Mutations in a nanobody designed against ClpS

The target was the ATP-dependent Clp protease adapter protein ClpS.

Target sequence: MTEHGFADVADPVVAPAKEKQKKRENKKQPRYNVILWDDDDHSYDYVIGMMRKLFGHTIDRGFVIARQVDSQGKAICLTTTMEHAELKRDQIHAFGKDRHIDRCKGSMKATIEPAPGE

Starting nanobody, numbered sequentially: QVQLVESVGGLVQPGDSLRLSCAASGPNSNPKVMAWFRQVPGKEREFVSHIISEVYTYYADSVEGRFTISRDSAKRTVYLQMNTLAPEDTAAYYCAADLVGTLRQEKNLDWASWGQGTLVTVSS

Structure prediction before any mutation:
């Protein structure tokens, strides 16, 4: 009597397909770059501190990013999911002015853009 | 307010080496960044190298591997060791300082102090 109660349970067809589907979905999610743009109103120390506080980057990593902003006009702070990149962009925009530069009136500029394909 | 004085440059032959120095003076002068630029007459001043906090160095592509920037904070002096000089290195070389280390160091804008420049001629 108990041997026929779960005829609707098709166990083997569910497990393998779910695992492949989840793996494919994760690998196909688009990635976004958080781009920090240069200006002449912020300092190396400001960028290094911001990278540490907002992104958890080391001091050396923060210096590399600051140098790239200085030399190339922009740098990638992080490559991540779209929603996370939007949060980080907004955090950069809210970080505040550089107190060591009198002409500085606010935060640096950041944008997000799709990362090149994997 | 930092005053910068470059060493005397020189006339050298291709393949020679030359070392420039730039001494900083003035009250409370300890700039975050010191840099070298150069200018060929009739062209824009171009970035050569900078050094931040005695540790972090960066070079223009045209001089990387041949030039070395270093700094002695006790003497308030930055150096540029120029090896394997070529005629295209002929220029007036300028020292620059930025007290707070503002971004845009490679652009010829908003440096706090500039030296008077020193001529380096590499004969062709």
């Amino acid at each position: 009597m108990t041997e026929h109660g779960f005829a609707d349970v098709a166990d083997p067809v569910v497990a393998p397909a779910k695992e492949k589907q989840k793996k494919r979905e994760n690998k196909k999610q688009p990635r976004y770059n958080v781009i920090l743009w240069d200006d002449d109103d912020h300092s190396y120390d400001y960028v290094i501190g911001m990278m540490r506080k907002l992104f958890g980057h080391t001091i050396d990593r923060g210096f590399v990013i600051a140098r790239q902003v200085d030399s190339q006009g922009k740098a990638i702070c992080l490559t991540t999911t779209m929603e996370h990149a939007e949060l980080k962009r907004d955090q950069i925009h809210a970080f505040g002015k550089d107190r060591h530069i009198d002409r500085c009136k606010g935060s640096m500029k950041a944008t997000i853009e799709p990362a090149p394909g994997e | 307010q930092v005053q910068l004085v470059e060493s005397v440059g020189g006339l050298v032959q291709p393949g020679d080496s030359l070392r420039l120095s730039c001494a900083a003076s003035g009250p409370n002068s300890n700039p975050k960044v010191m840099a070298w630029f150069r200018q060929v007459p009739g062209k824009e001043r171009e970035f050569v190298s900078h050094i931040i906090s005695e540790v972090y160095t960066y070079y223009a592509d045209s001089v990387e591997g041949r030039f070395t920037i270093s700094r002695d904070s006790a003497k308030r002096t930055v150096y540029l060791q120029m090896n394997t000089l070529a005629p295209e290195d002929t220029a007036a070389y300028y020292c620059a300082a930025d007290l707070v280390g503002t971004l845009r160091q490679e652009k010829n804008l908003d440096w706090a102090s500039w030296g008077q420049g020193t001529l380096v001629t590499v004969s062709s």

All structures and outcomes below were computed predictions, and none was tested experimentally.

Step 1. The starting nanobody served as the template, the design to beat. K107R altered a CDR3 lysine that had no stable contact with ClpS. The mutation was expected to leave binding about as it was. The arginine formed a salt bridge with ClpS D38, but this exposed charge pair apparently added little by itself.

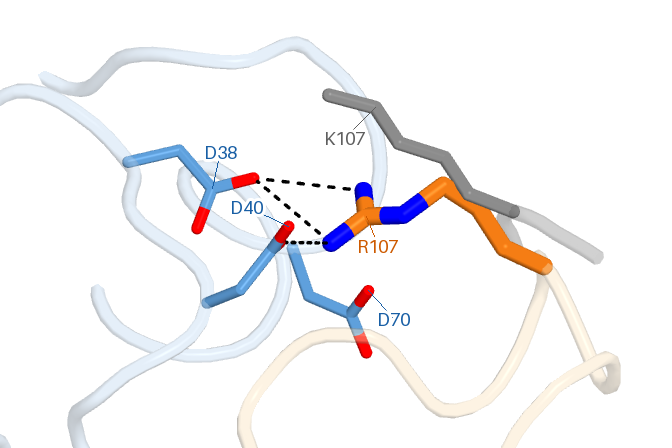
K107R beside ClpS D38, D40 and D70, with old side chains gray, new ones orange and target residues blue. Each close-up shows one of several predicted models, with close polar atoms joined by dashes; only those that persist from model to model count as bonds in the text.

Step 2. Y56F, R104G and K107R were combined. Y56 in CDR2 had hydrogen-bonded to ClpS D60 and rested on F63. R104 in CDR3 had lain against ClpS D39 and D40, salt-bridging D40 and binding D70 through its backbone. With these mutations, the modelled complex stayed about as stable as before. F56 kept only the F63 contact, and G104 only the backbone bond. R107 now paired with ClpS D38, D40 and D70, perhaps making up for the lost arginine.

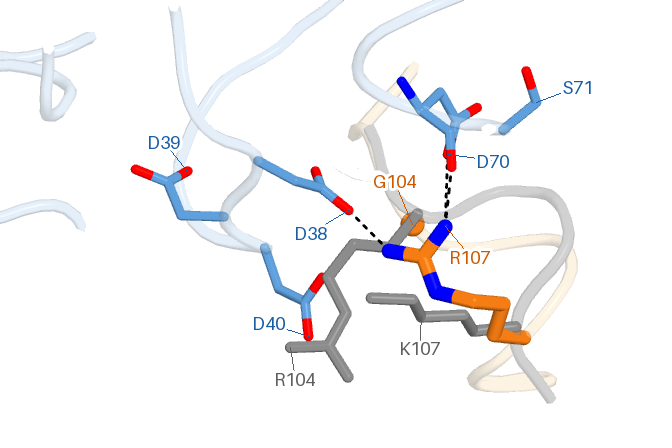
R104G and K107R near ClpS D38, D39, D40 and D70.

Step 3. G101L added a side chain to a CDR3 glycine that shared a backbone hydrogen bond with ClpS Y44. Carrying it, the binder was predicted to underperform the template, and it had no reliable pose. The loop, as it then stood, may have accommodated the extra bulk poorly.

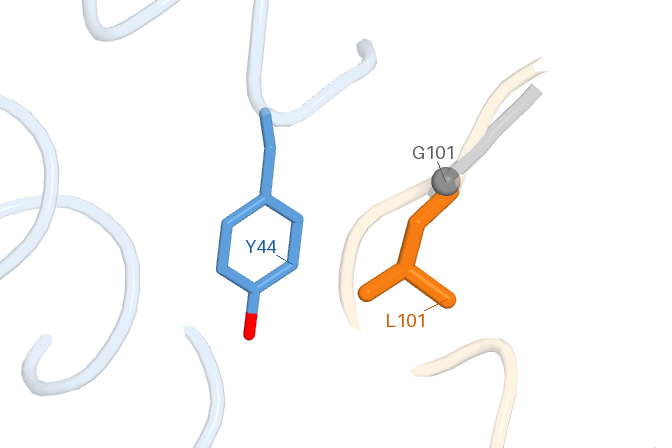
G101L beside ClpS Y44.

Step 4. L103I, Q105T and K107L all fell in CDR3. L103 had lain against ClpS H42, S43 and Y44, with a backbone hydrogen bond to H42. Q105 had touched ClpS D70 and bonded to it through its backbone, while K107 had been free. With these mutations, the modelled binder held the target far less firmly. Its placement was uncertain, and the three effects could not be separated.

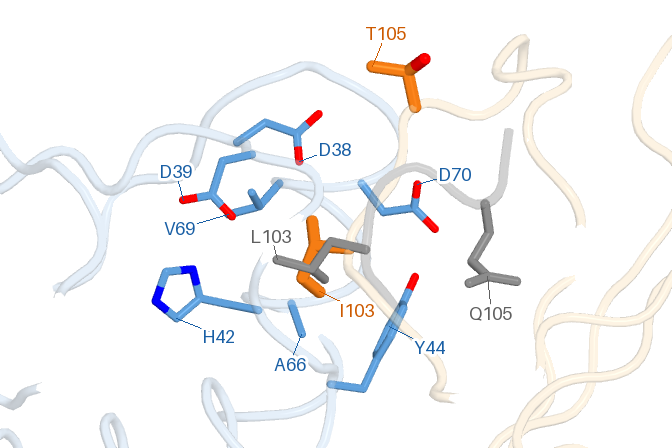
L103I and Q105T near ClpS H42, Y44 and D70.

Step 5. Y56D, Y58W and T102V replaced residues that had contacted ClpS D60 and F63, R67, and I101, respectively. The set was expected to weaken binding greatly, and no dependable pose emerged. An aspartate near ClpS D60 could have been repelled, although either accompanying mutation might have been responsible.

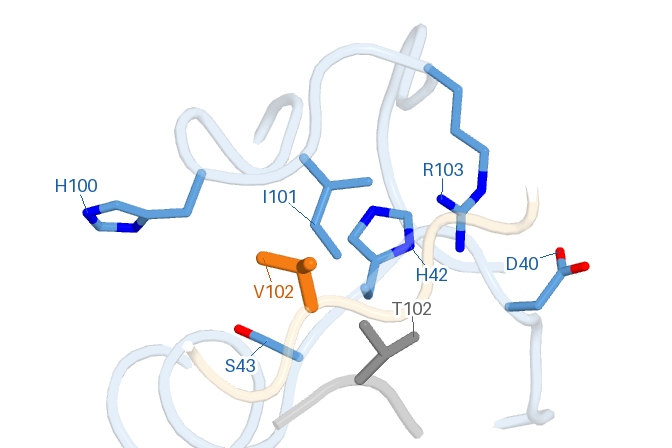
T102V, overlaid on the template's pose, near ClpS H100 and I101.

Step 6. L103I was tested alone, at the leucine lying against ClpS H42, S43 and Y44. Owing to this mutation, the predicted complex weakened sharply and lost its defined pose. Isoleucine is as large as leucine but branches next to the backbone, which may have spoiled the fit or the backbone bond to ClpS H42. This could by itself have accounted for step 4.

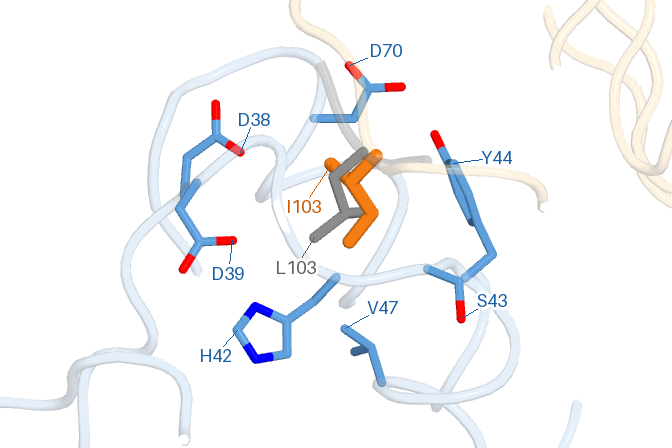
L103I near ClpS H42, S43 and Y44.

Step 7. V100N, R104V and Q105L changed the CDR3 valine that touched ClpS I101 and the two residues facing ClpS D39, D40 and D70. With them included, the binder was predicted to fall far behind the template, and it could not be placed reliably. A nonpolar contact had become polar and two polar residues beside aspartates had become hydrophobic; either mismatch might have mattered.

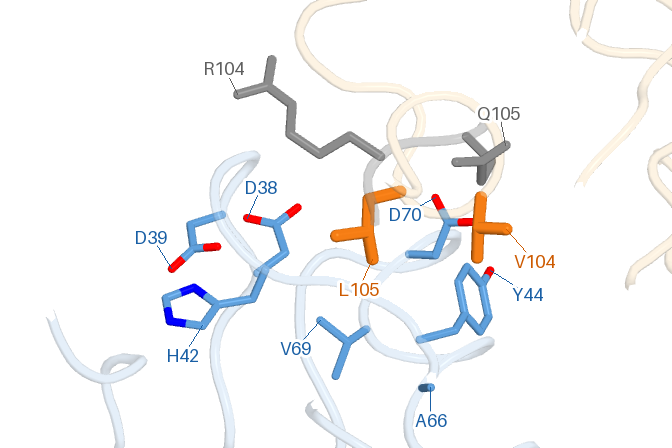
R104V and Q105L, overlaid on the template's pose, near ClpS D38, D39 and D70.

Step 8. T102V, L103I and E106D were combined. T102 had touched ClpS I101, L103 had covered ClpS H42 to Y44, and E106 had only grazed ClpS D70 and S71. The resulting binder held the target much less firmly in the prediction, with no settled pose. Since L103I alone had done likewise, little could be learned about the other two.

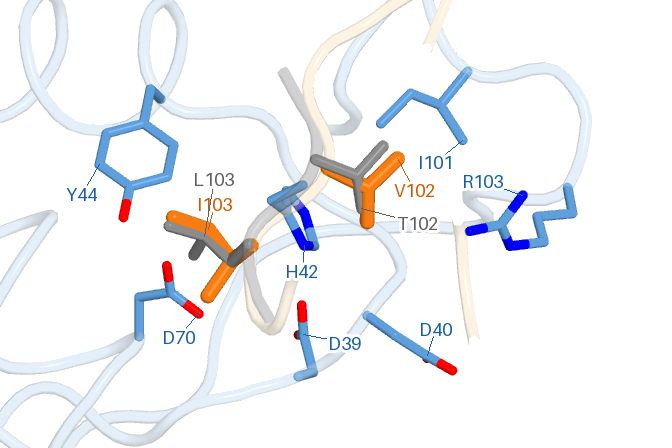
L103I and T102V near ClpS H42, Y44 and I101.

Step 9. K32H, R104E and Q105F replaced the CDR1 lysine paired with ClpS D45, the arginine paired with ClpS D40, and the glutamine on ClpS D70. Together they were expected to weaken binding severely. No trustworthy pose remained. Removing two positive charges and adding a negative one probably suited this acidic surface badly, though no mutation was isolated.

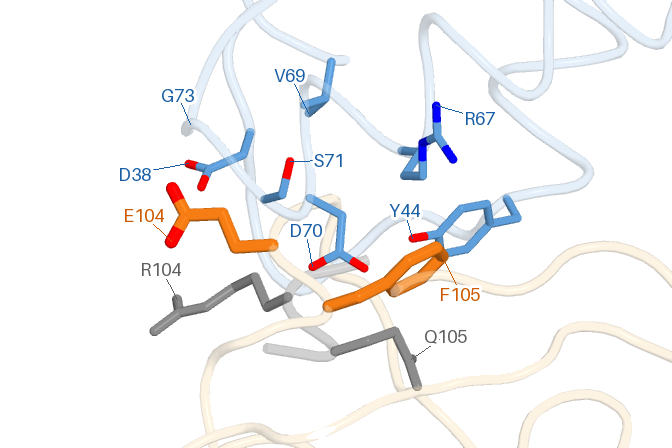
R104E and Q105F, overlaid on the template's pose, near ClpS D38 and D70.

Step 10. Y58L replaced the CDR2 tyrosine that lay against ClpS R67. Owing to this mutation, the modelled complex weakened, and its arrangement became uncertain. Leucine offers an arginine neither an aromatic face nor a hydrogen-bonding group, which may explain the loss.

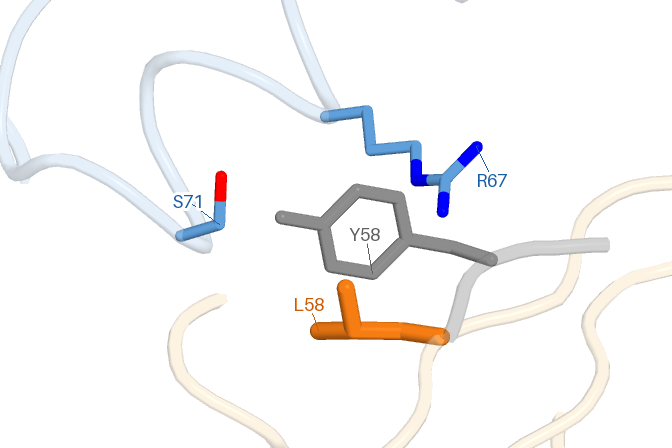
Y58L near ClpS R67 and S71.

Step 11. V100S put a small polar residue in place of the valine touching ClpS I101. With serine there, the binder was predicted to underperform the template by a wide margin and had no clear pose. Valine's nonpolar bulk probably supported the contact or the shape of CDR3, a reading consistent with V100N in step 7.

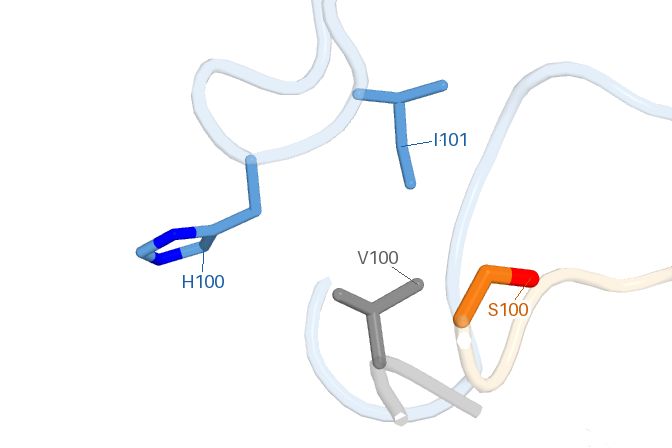
V100S near ClpS H100 and I101.

Step 12. Y56G removed the side chain that bonded to ClpS D60 and rested on F63. The modelled binder held the target about as firmly as before. G56 scarcely reached ClpS F63, and R104 lost its packing on ClpS D39 and D40. However, binder V55 met ClpS I48 and F63, and binder H50 met ClpS Y44, so neighbors seemed to compensate for the missing ring.

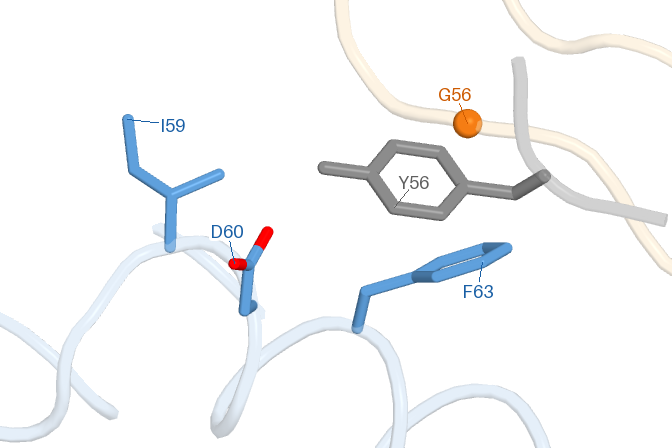
Y56G near ClpS I59, D60 and F63.

Step 13. G101L, R104G and K107R were combined, at the glycine bonded to ClpS Y44, the arginine on ClpS D39 and D40, and the free lysine. The combination was expected to improve binding greatly and became the new template. L101 kept the backbone bond and added side-chain packing on ClpS Y44. G104 still bonded to ClpS D70, while R107 salt-bridged ClpS D38 and D70 and bonded to the D70 backbone. L103 traded ClpS S43 for D70, and Y56 gained packing on ClpS I59 and D60. G101L alone had lowered predicted binding, and the other two had been neutral alongside Y56F, so the mutations appeared interdependent. Glycine at 104 may have let the loop adjust to the leucine while R107 took over the acidic patch.

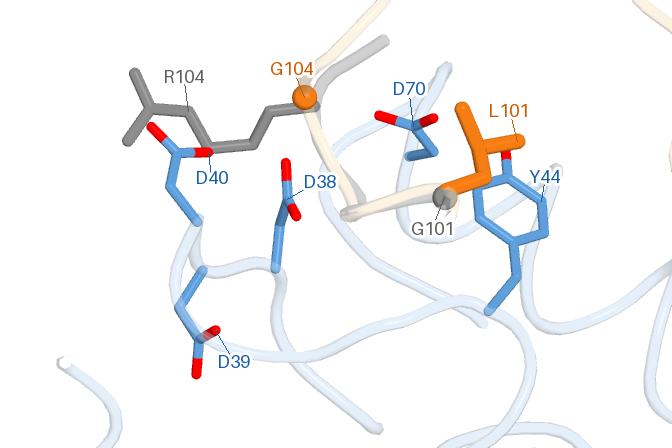
R104G and G101L near ClpS D39, D40, Y44 and D70.

Step 14. Y56F removed the hydroxyl from a tyrosine that now touched ClpS I59, D60 and F63 and hydrogen-bonded to D60. The predicted complex stayed about as stable as before, and the template was kept. F56 retained ClpS I59 and F63 but not D60, suggesting, as in steps 2 and 12, that this hydrogen bond was dispensable.

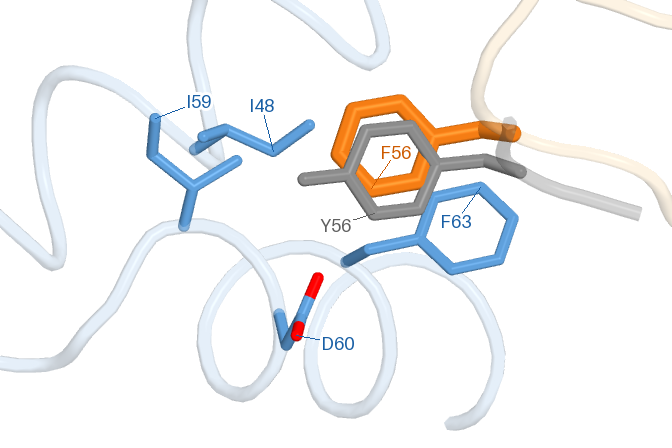
Y56F near ClpS I59, D60 and F63.

Step 15. Y58N placed a small amide at the tyrosine resting on ClpS R67. With it included, the binder was predicted to outbind the template, which it then replaced. N58 kept contact with ClpS R67 and added a hydrogen bond. Accepting a bond from arginine plausibly distinguished asparagine from the leucine of step 10, although the templates differed.

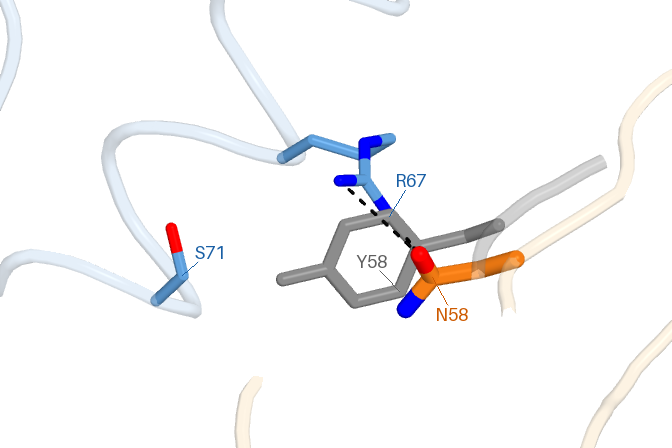
Y58N near ClpS R67 and S71.

Step 16. I52V, T102S and L103V each shortened a side chain. I52 in CDR2 had touched ClpS Y44, T102 had touched ClpS I101, and L103 had touched ClpS H42, Y44 and D70. With these mutations, the modelled binder held the target far less firmly and lacked a reliable pose. Valine at 103 branches as isoleucine does and was a likely contributor, but all three could have loosened the packing.

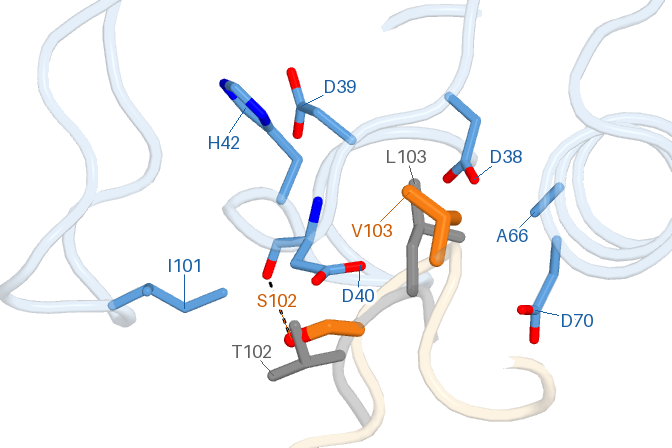
L103V and T102S near ClpS H42, D70 and I101.

Step 17. L101P replaced the leucine that packed against ClpS Y44 and shared a backbone bond with it. The mutation was expected to weaken binding. Proline kept both interactions, I52 gained ClpS F63, and R107 gained ClpS D40. However, K32 lost its salt bridge to ClpS D45, and V100 lost contact with ClpS S43 and H100. The rigid ring may have shifted the loop at its neighbors' expense.

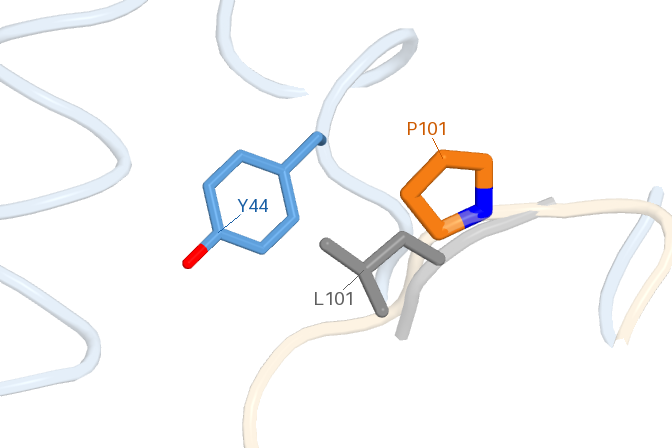
L101P beside ClpS Y44.

Step 18. N58K, L103I and E106N replaced the asparagine bonded to ClpS R67, the leucine on ClpS H42, Y44 and D70, and a glutamate close to the like-charged ClpS D70. Owing to these mutations, the modelled complex weakened greatly and had no definite pose. L103I was again a likely cause, and lysine may have repelled ClpS R67. Any benefit of neutralizing E106 was hidden.

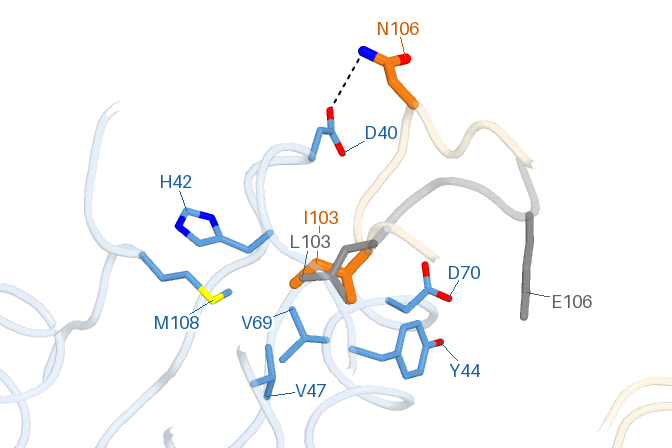
L103I and E106N near ClpS H42, Y44 and D70.

The best design was that of step 15, carrying Y58N, G101L, R104G and K107R. It was predicted to bind far better than the starting nanobody, with moderate confidence in the modelled interface.

Final sequence: QVQLVESVGGLVQPGDSLRLSCAASGPNSNPKVMAWFRQVPGKEREFVSHIISEVYTNYADSVEGRFTISRDSAKRTVYLQMNTLAPEDTAAYYCAADLVLTLGQERNLDWASWGQGTLVTVSS

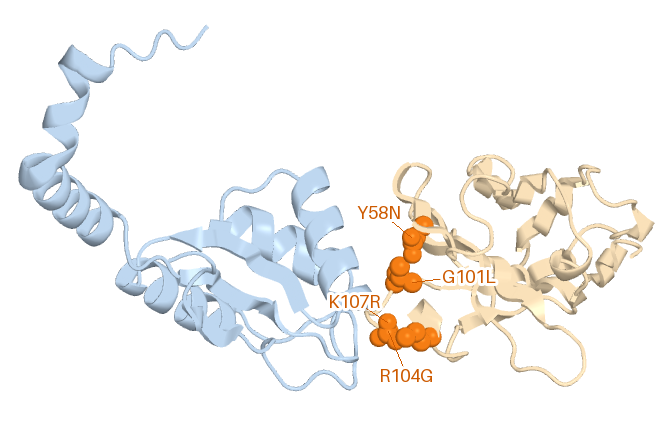
The final complex, with ClpS pale blue, the nanobody pale orange and the mutated side chains as orange spheres.

Overall, the predictions favored a CDR3 bonded through its backbone to ClpS H42, Y44 and D70, with leucine at binder position 103 and nonpolar valine at 100. Leucine at 101, against ClpS Y44, was favored only together with glycine at 104 and arginine at 107, the latter facing ClpS D38 and D70. A small hydrogen-bond acceptor at 58 suited ClpS R67, whereas 56 tolerated phenylalanine or glycine. K32, I52 and T102 kept their contacts with ClpS D45, Y44 and I101, respectively, but were never varied alone. The predictions argued against branching next to the backbone at 103, serine at 100, proline at 101 and leucine at 58, and more tentatively against added negative charge near the ClpS aspartates.